Scientist: The target is a putative membrane protein from Prosthecobacter, with this sequence: MKSYKMITLLAAFASLGFLANSIQAEDAKSTVNSTDESFVKSASQMGIGEVQVASLGVRKGARADVKELAEKMVTAHTALNAEISALAKSKNVAISTVTDPSDTETLKDLENTDTGDNFDKAFLAELESAHKDAIALFEDAAKDSADADVKNLASKALPELRSHLDMIQAAQKK

The starting minibinder is: DDEERERLERELEDAKSELKFNKFRLARLMRRNPDNPDAAAMIARLIAEIERQEDIIEVLIAALS

A model of the two together, with the target as the first chain:
């Protein structure tokens, strides 16, 4: 099984180098299971994109209510991202600080849409899609997380995420 | 030996976490951008990365057996 041997060597090399270099000087390994670690990473990555999308709405929103909603999204998701980052740190979960490539494409599409009704519709549709994804992710964590701090963060964030979705959908109807 | 086993177990857990994270990214990307040609290339790269991660996990499980 030639491919297995190559994959083993690559995985062992990368992991040994990383783990050996971080044993004493940096930190202990993650203190949550792989499901909760995945939640923290996913929530952090999604949150970076959400603030970036919302910031575009502040700049480029045409309707006053769309710009006001965008400002609320920047504030709320910046605060939530700070909570997720603190949780990641407390659990020794490595998180990214750069935009995910899939969010970069969404941001490019929104940036290339001129201010007006088309921008407002595309922006609200993206916010709606993002909040549906976030609610599903946070509902799973609130229900199934084994770590009390992860479960608590998810449970506390859900009412606000649902309120945001209601606001977005109300704006779409106008 | 025992130290190496513990390191491989940590590597296995890290690989499982990365796999779950990338599966979430893939599902989200596919919902948002199903027909975008640039998204199709990103989808293909992410599927390939998931397959490599699954192979790495299989190898790590075998090494720990």

Colleague: All the structures and outcomes we discuss are computed predictions, so real binding may differ.

Scientist: What does R10M/E18I/L29M/R31K do to the binder's first helix?

Colleague: It is predicted to bind worse than the start. Binder E18 and R31 originally form salt bridges with target K41 and D133, while L29 rests against target S102 and R10 grazes target K29. The variant cannot be placed reliably. Isoleucine cannot keep the charge pairing at position 18, which may matter, but no mutation is tested alone.

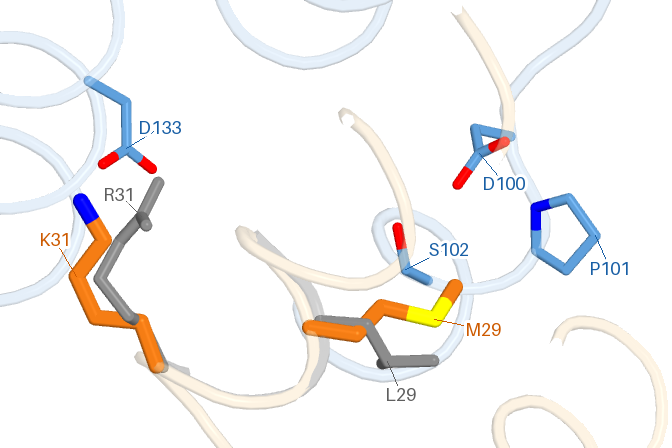
R31K and L29M are overlaid on the earlier pose near target S102 and D133, with old side chains gray, new ones orange and target residues blue. These views use one predicted model apiece and draw its polar contacts as dashes; the text follows the consensus of the predictions, so the two can differ.

Scientist: How about E13Q/R31F, on the same helix?

Colleague: That pair is expected to hurt, and its binding position is uncertain. Binder E13 only brushes target S34, so the likelier cost is at position 31, where phenylalanine has no charge to offer target D133.

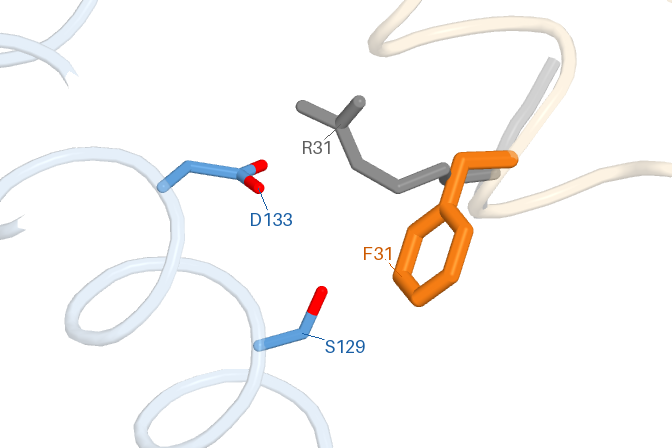
R31F is overlaid on the earlier pose beside target S129 and D133.

Scientist: And K20R/F21W/L29F/V59L?

Colleague: This design is also predicted to bind worse. In the starting binder, K20 hydrogen-bonds to target T35, and F21 lies against target K41, S42 and Q45. L29 meets target S102, and V59, on the second helix, meets target I7. Every replacement is larger, so crowding is plausible, but there is no dependable pose to confirm it.

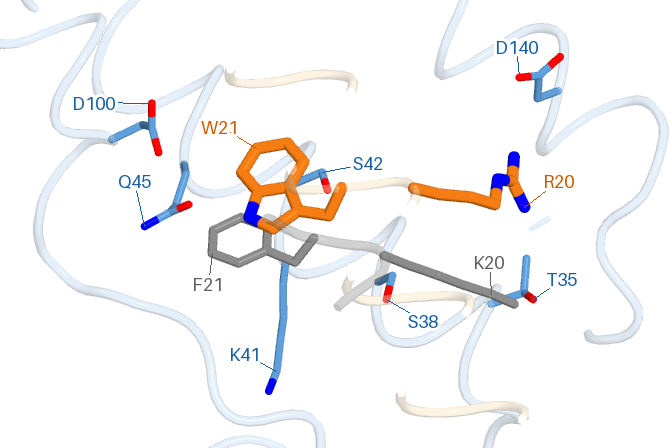
F21W and K20R are shown with target T35, S38, K41, S42 and Q45.

Scientist: What happens with E18D/N33P?

Colleague: It is predicted to bind better and becomes the current lead. The shorter acid at binder position 18 keeps the salt bridge to target K41. In the loop between the helices, P33 gives up asparagine's faint contact with target T106 and D109.

The binder shifts, relieving an unfavorable approach of its D38 to target E105. Its R32 loses the bridge to target D103 but settles against target E126, and its I56 picks up target L16. Proline may stiffen the loop usefully, though I cannot divide the credit between the mutations.

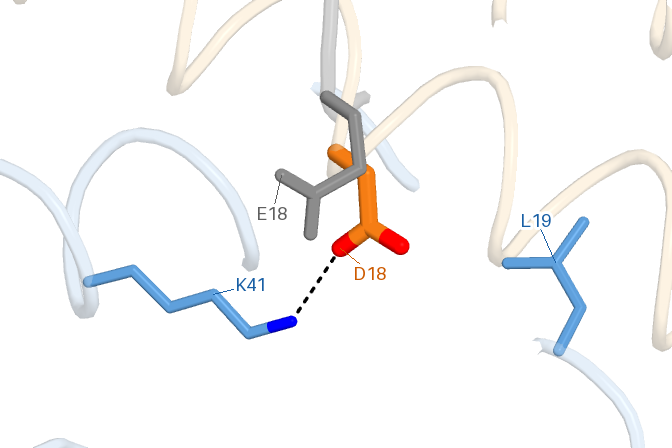
E18D is shown with target L19 and K41.

Scientist: Building on that lead, what does R28E/L29K do?

Colleague: It is expected to hurt badly, leaving no reliable pose. Binder R28, late in the first helix, lies against target M46 and D133 and pairs with target D103. Glutamate would put negative charge among those acids, a likely source of repulsion. Changing L29, which touches target S102, may add to the damage.

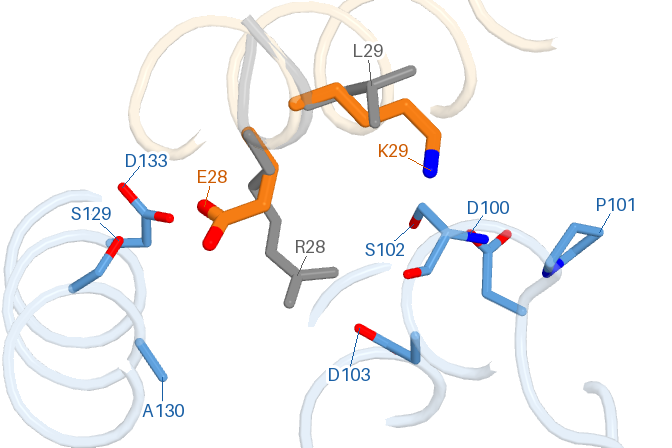
R28E and L29K are overlaid on the earlier pose near target D100, S102, D103 and D133.

Scientist: What about R31W alone?

Colleague: The design is predicted to bind far worse, with no clear placement. Tryptophan cannot reproduce arginine's salt bridge to target D133. Together with the earlier design containing R31F, this suggests that the site suits a flexible, positive side chain more than an aromatic ring.

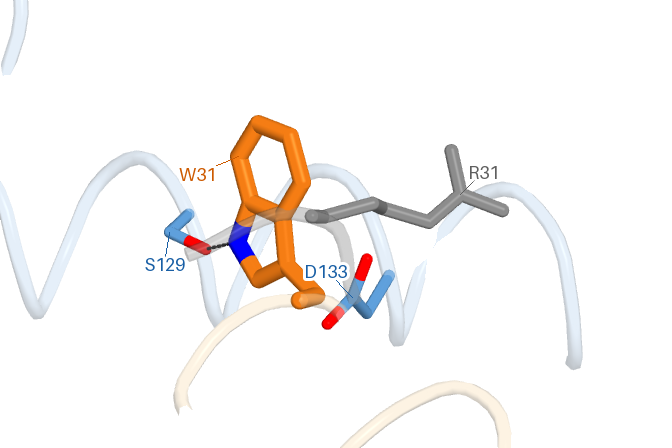
R31W is shown beside target S129 and D133.

Scientist: How does K20R/R25N fare?

Colleague: Much worse binding is predicted. In the current lead, K20 hydrogen-bonds to target S34 and T35, and R25 forms a salt bridge with target D100. The new contacts are uncertain, but asparagine is short and neutral, so it cannot supply that bridge. The larger head group at position 20 could also be a problem.

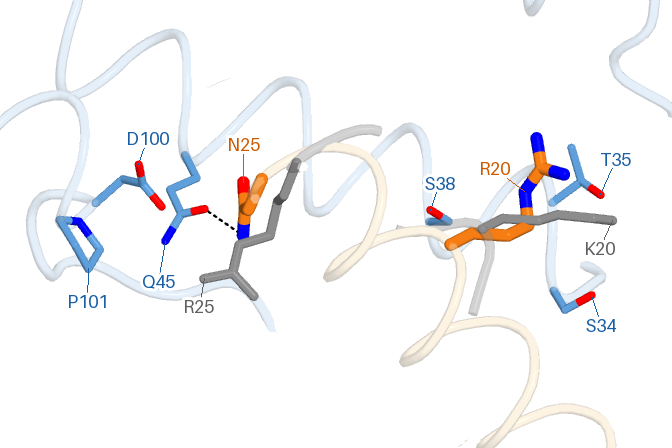
K20R and R25N are shown with target S34, T35, S38, Q45 and D100.

Scientist: And the charge-preserving pair R31K/R32K?

Colleague: Predicted binding is about the same, so the current lead stays. Binder K31 retains the salt bridge to target D133, supporting the idea that charge is what counts there. In the loop, K32 trades arginine's bridge to target E126 for a hydrogen bond to target T106. The pose moves, bringing binder D38 near target E105 again.

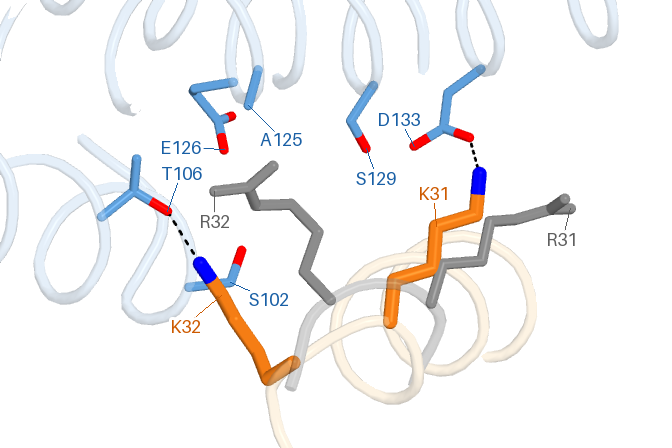
R32K and R31K are shown with target T106, E126, S129 and D133.

Scientist: What does D18Y do?

Colleague: It is expected to hurt a great deal. Binder D18 pairs with target K41, and with tyrosine there the complex has no convincing arrangement. The cause could be the missing negative charge, the bulky ring, or both.

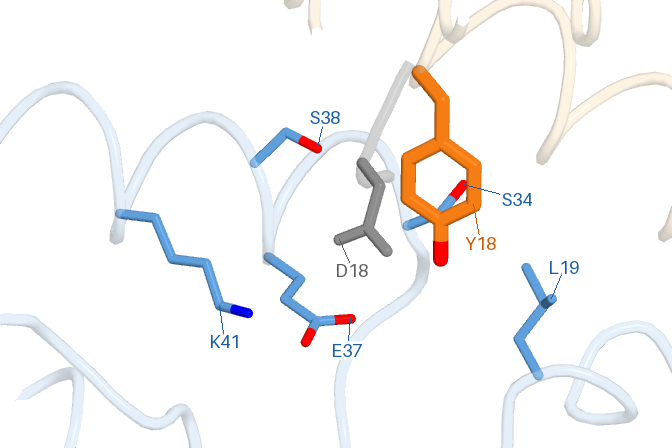
D18Y is shown with target L19, E37, S38 and K41.

Scientist: What about S17V/R25L/R32K/N36S?

Colleague: That design is predicted to bind far worse, and its pose is unresolved. On the lead's first helix, S17 sits against target S34 and E37, and R25 pairs with target D100. In its loop, R32 pairs with target E126 and N36 hydrogen-bonds to target E105. Since R32K is tolerated alongside R31K, I suspect the others more, especially another loss of R25.

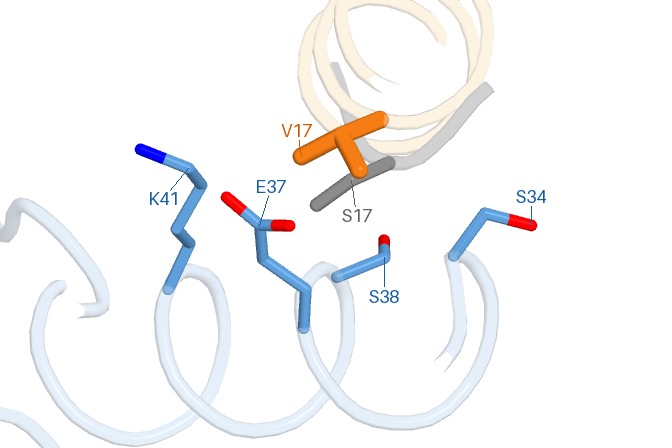
S17V is shown with target S34, E37, S38 and K41.

Scientist: On the second helix, what is the effect of L60Y?

Colleague: Little change in binding is expected, and the mutation is not kept. Leucine and tyrosine both lean on target L16, so the ring seems to do much the same job. Elsewhere, binder M42 loses contact with target E105 while binder D38 approaches it.

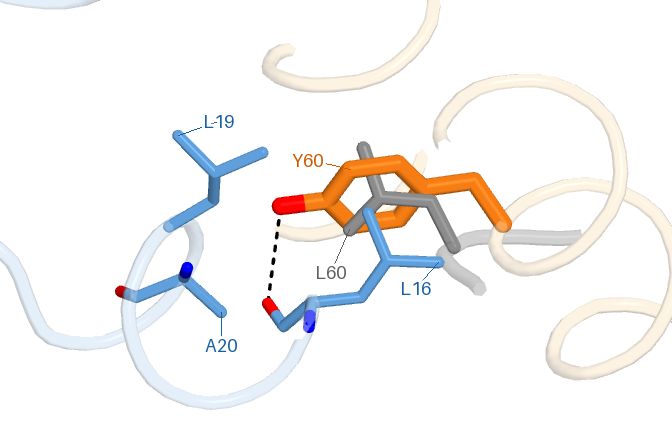
L60Y is shown with target L16, L19 and A20.

Scientist: And K20G, in the first helix?

Colleague: It is predicted to bind far better, making E18D/K20G/N33P the current lead. Glycine gives up lysine's hydrogen bonds to target S34 and T35 and scarcely reaches target S38. However, binder S17 gains hydrogen bonds to target E37 and K41, and binder R28 gains a salt bridge to target D100.

Glycine usually destabilizes a helix, but here removing a long side chain may let the helix seat more comfortably. A residue can make hydrogen bonds and still hinder its neighbors.

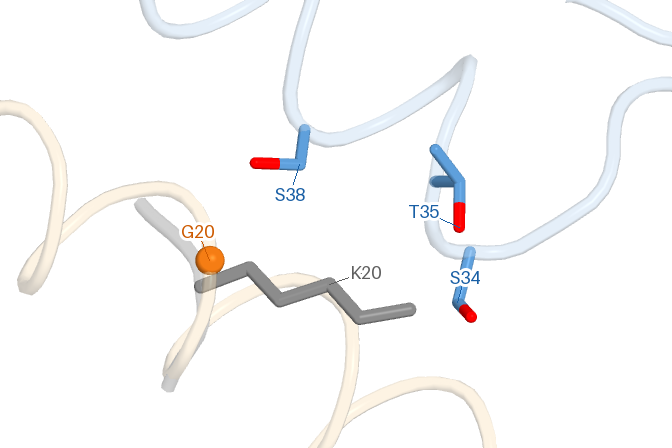
K20G is shown with target S34, T35 and S38.

Scientist: What does R25L do by itself on this lead?

Colleague: It is expected to hurt severely, and no trustworthy pose remains. Leucine removes the salt bridge to target D100 and offers that acid only a hydrocarbon. This isolates position 25, so losing its arginine plausibly contributes to both earlier setbacks involving it.

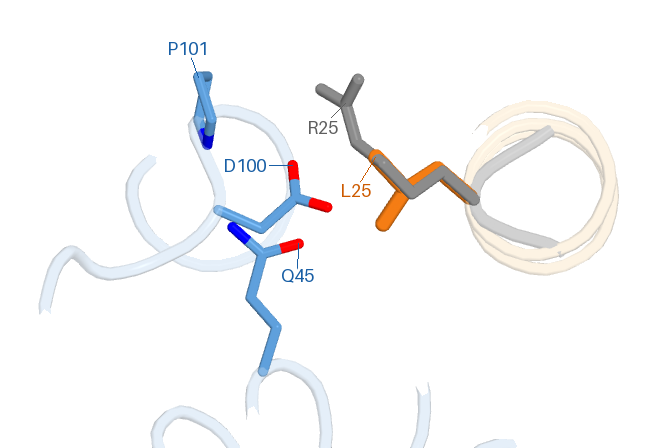
R25L is overlaid on the earlier pose near target Q45, D100 and P101.

Scientist: How about E13H/S17V/F21V/R32K?

Colleague: The combination is expected to help, and all four mutations join the current lead. Binder H13 exchanges glutamate's hydrogen bonds to target S34 for packing against target N33 and S34 and a hydrogen bond to target E37. V17 loses serine's hydrogen bonds but nestles among target S34, E37, S38 and K41. V21 touches target S38 and K41, giving up phenylalanine's reach to target S42 and Q45. K32 keeps the bridge to target E126.

Elsewhere, binder D14 is no longer close to the like-charged target E37, D18 loses its bridge to target K41, and R28 swaps target D100 for D133 as a salt-bridge partner. Compact side chains may fit this target helix more snugly, though no single mutation can claim the gain.

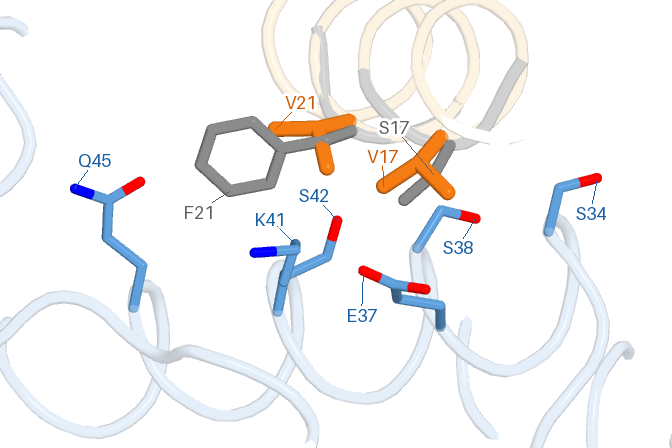
S17V and F21V are shown with target S34, E37, S38, K41, S42 and Q45.

Scientist: What comes of K16R/V21L/F24M/D35E?

Colleague: Binding is predicted to be far worse. Binder F24 spans target S42, M46, D133 and L137, whereas methionine keeps only M46 and L137. In the loop, E35 loses the backbone hydrogen bond between binder D35 and target D109. L21 still reaches target S38 and K41, and position 16 still just skims target S34. The binder moves, and its R28 loses the bridge to target D133. Reduced packing and a looser loop are both reasonable suspects.

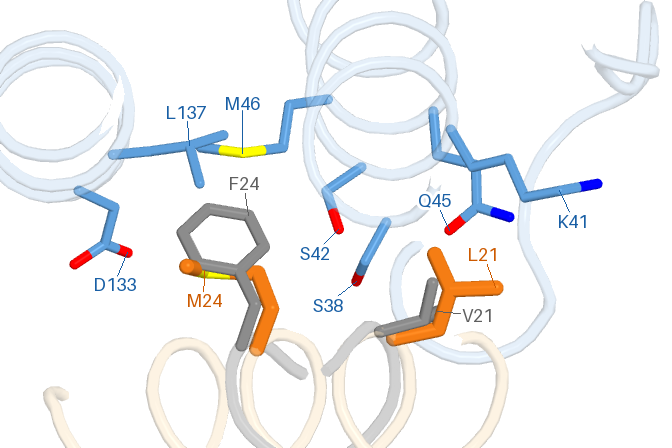
F24M and V21L are shown with target S38, K41, S42, M46, D133 and L137.

Scientist: What about M42R, on the second helix?

Colleague: It is predicted to bind about as well and is not carried forward. Arginine forms a salt bridge with target E105 in place of methionine's packing against target P101 and S102. As the pose shifts, binder L29, K32 and P34 also lose some packing, which may cancel the gain.

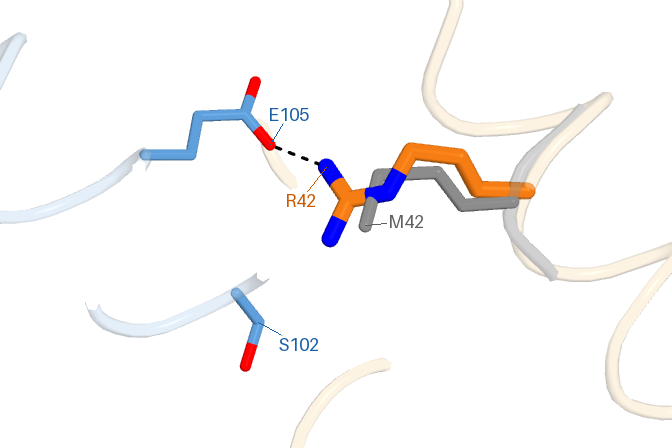
M42R is shown near target S102 and E105, with the old binder overlaid on the new pose.

Scientist: And E6K/R10Y/R28Y/D35E?

Colleague: This set is expected to hurt greatly. Binder Y28 hydrogen-bonds to target D103 and E126, but lacks arginine's salt bridges to target D103 and D133 and its contact with target M46. E35 again lets go of target D109. Y10 adds contact with target E26, while position 6 has no lasting partner either way. The pose shifts, and the losses at positions 28 and 35 seem the likeliest causes.

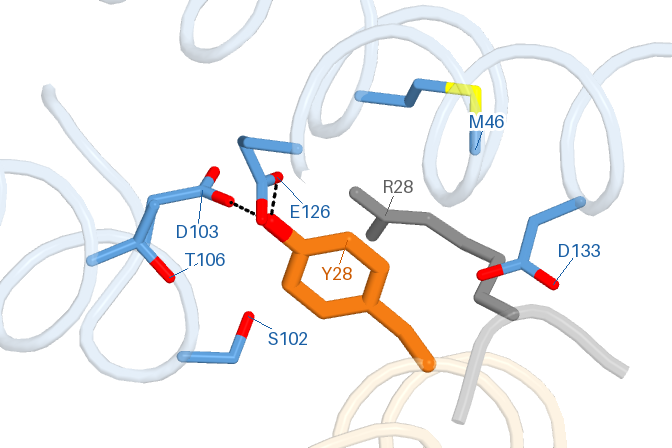
R28Y is shown with target M46, S102, D103, E126 and D133.

Scientist: What does D1N do?

Colleague: Predicted binding is essentially unchanged, so the lead stays. Neither residue at the binder's N terminus makes steady contact with the target.

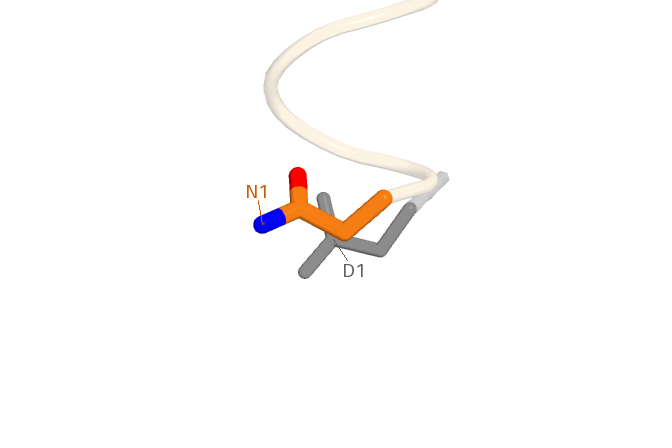
D1N is shown with no target residue near enough to draw.

Scientist: Which design is best overall?

Colleague: The one carrying E13H/S17V/E18D/K20G/F21V/R32K/N33P. It is predicted to bind far better than the start, with a confidently modelled interface. Its sequence is: DDEERERLERELHDAKVDLGVNKFRLARLMRKPPDNPDAAAMIARLIAEIERQEDIIEVLIAALS

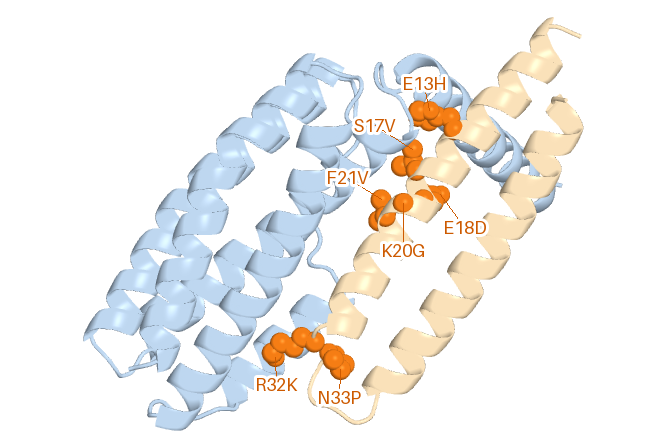
The whole final complex shows the target in pale blue and the binder in pale orange, with side chains that differ from the start as orange spheres.

Scientist: So what does this target want from a binder?

Colleague: The predictions favor positive side chains facing its acids: binder R25 with target D100, R28 with target D103 and D133, R31 with target D133, and K32 with target E126. Lysine appears acceptable at positions 31 and 32.

Along the target helix from S34 to K41, they favor small residues, most clearly glycine at binder position 20. The valines at 17 and 21 and histidine at 13 are supported only as part of a group. Binder F24 supplies a ring against target M46 and L137, L29 and M42 cover the area around target S102, and loop residues P34, D35 and N36 meet target E105 and D109.

The predictions argue against removing the positive charge at binder positions 25, 28 or 31, and against tyrosine at 18 or a long side chain at 20. F24M and D35E also deserve caution, although they appear only in combinations. A new salt bridge is not necessarily expected to help when packing is lost along with it.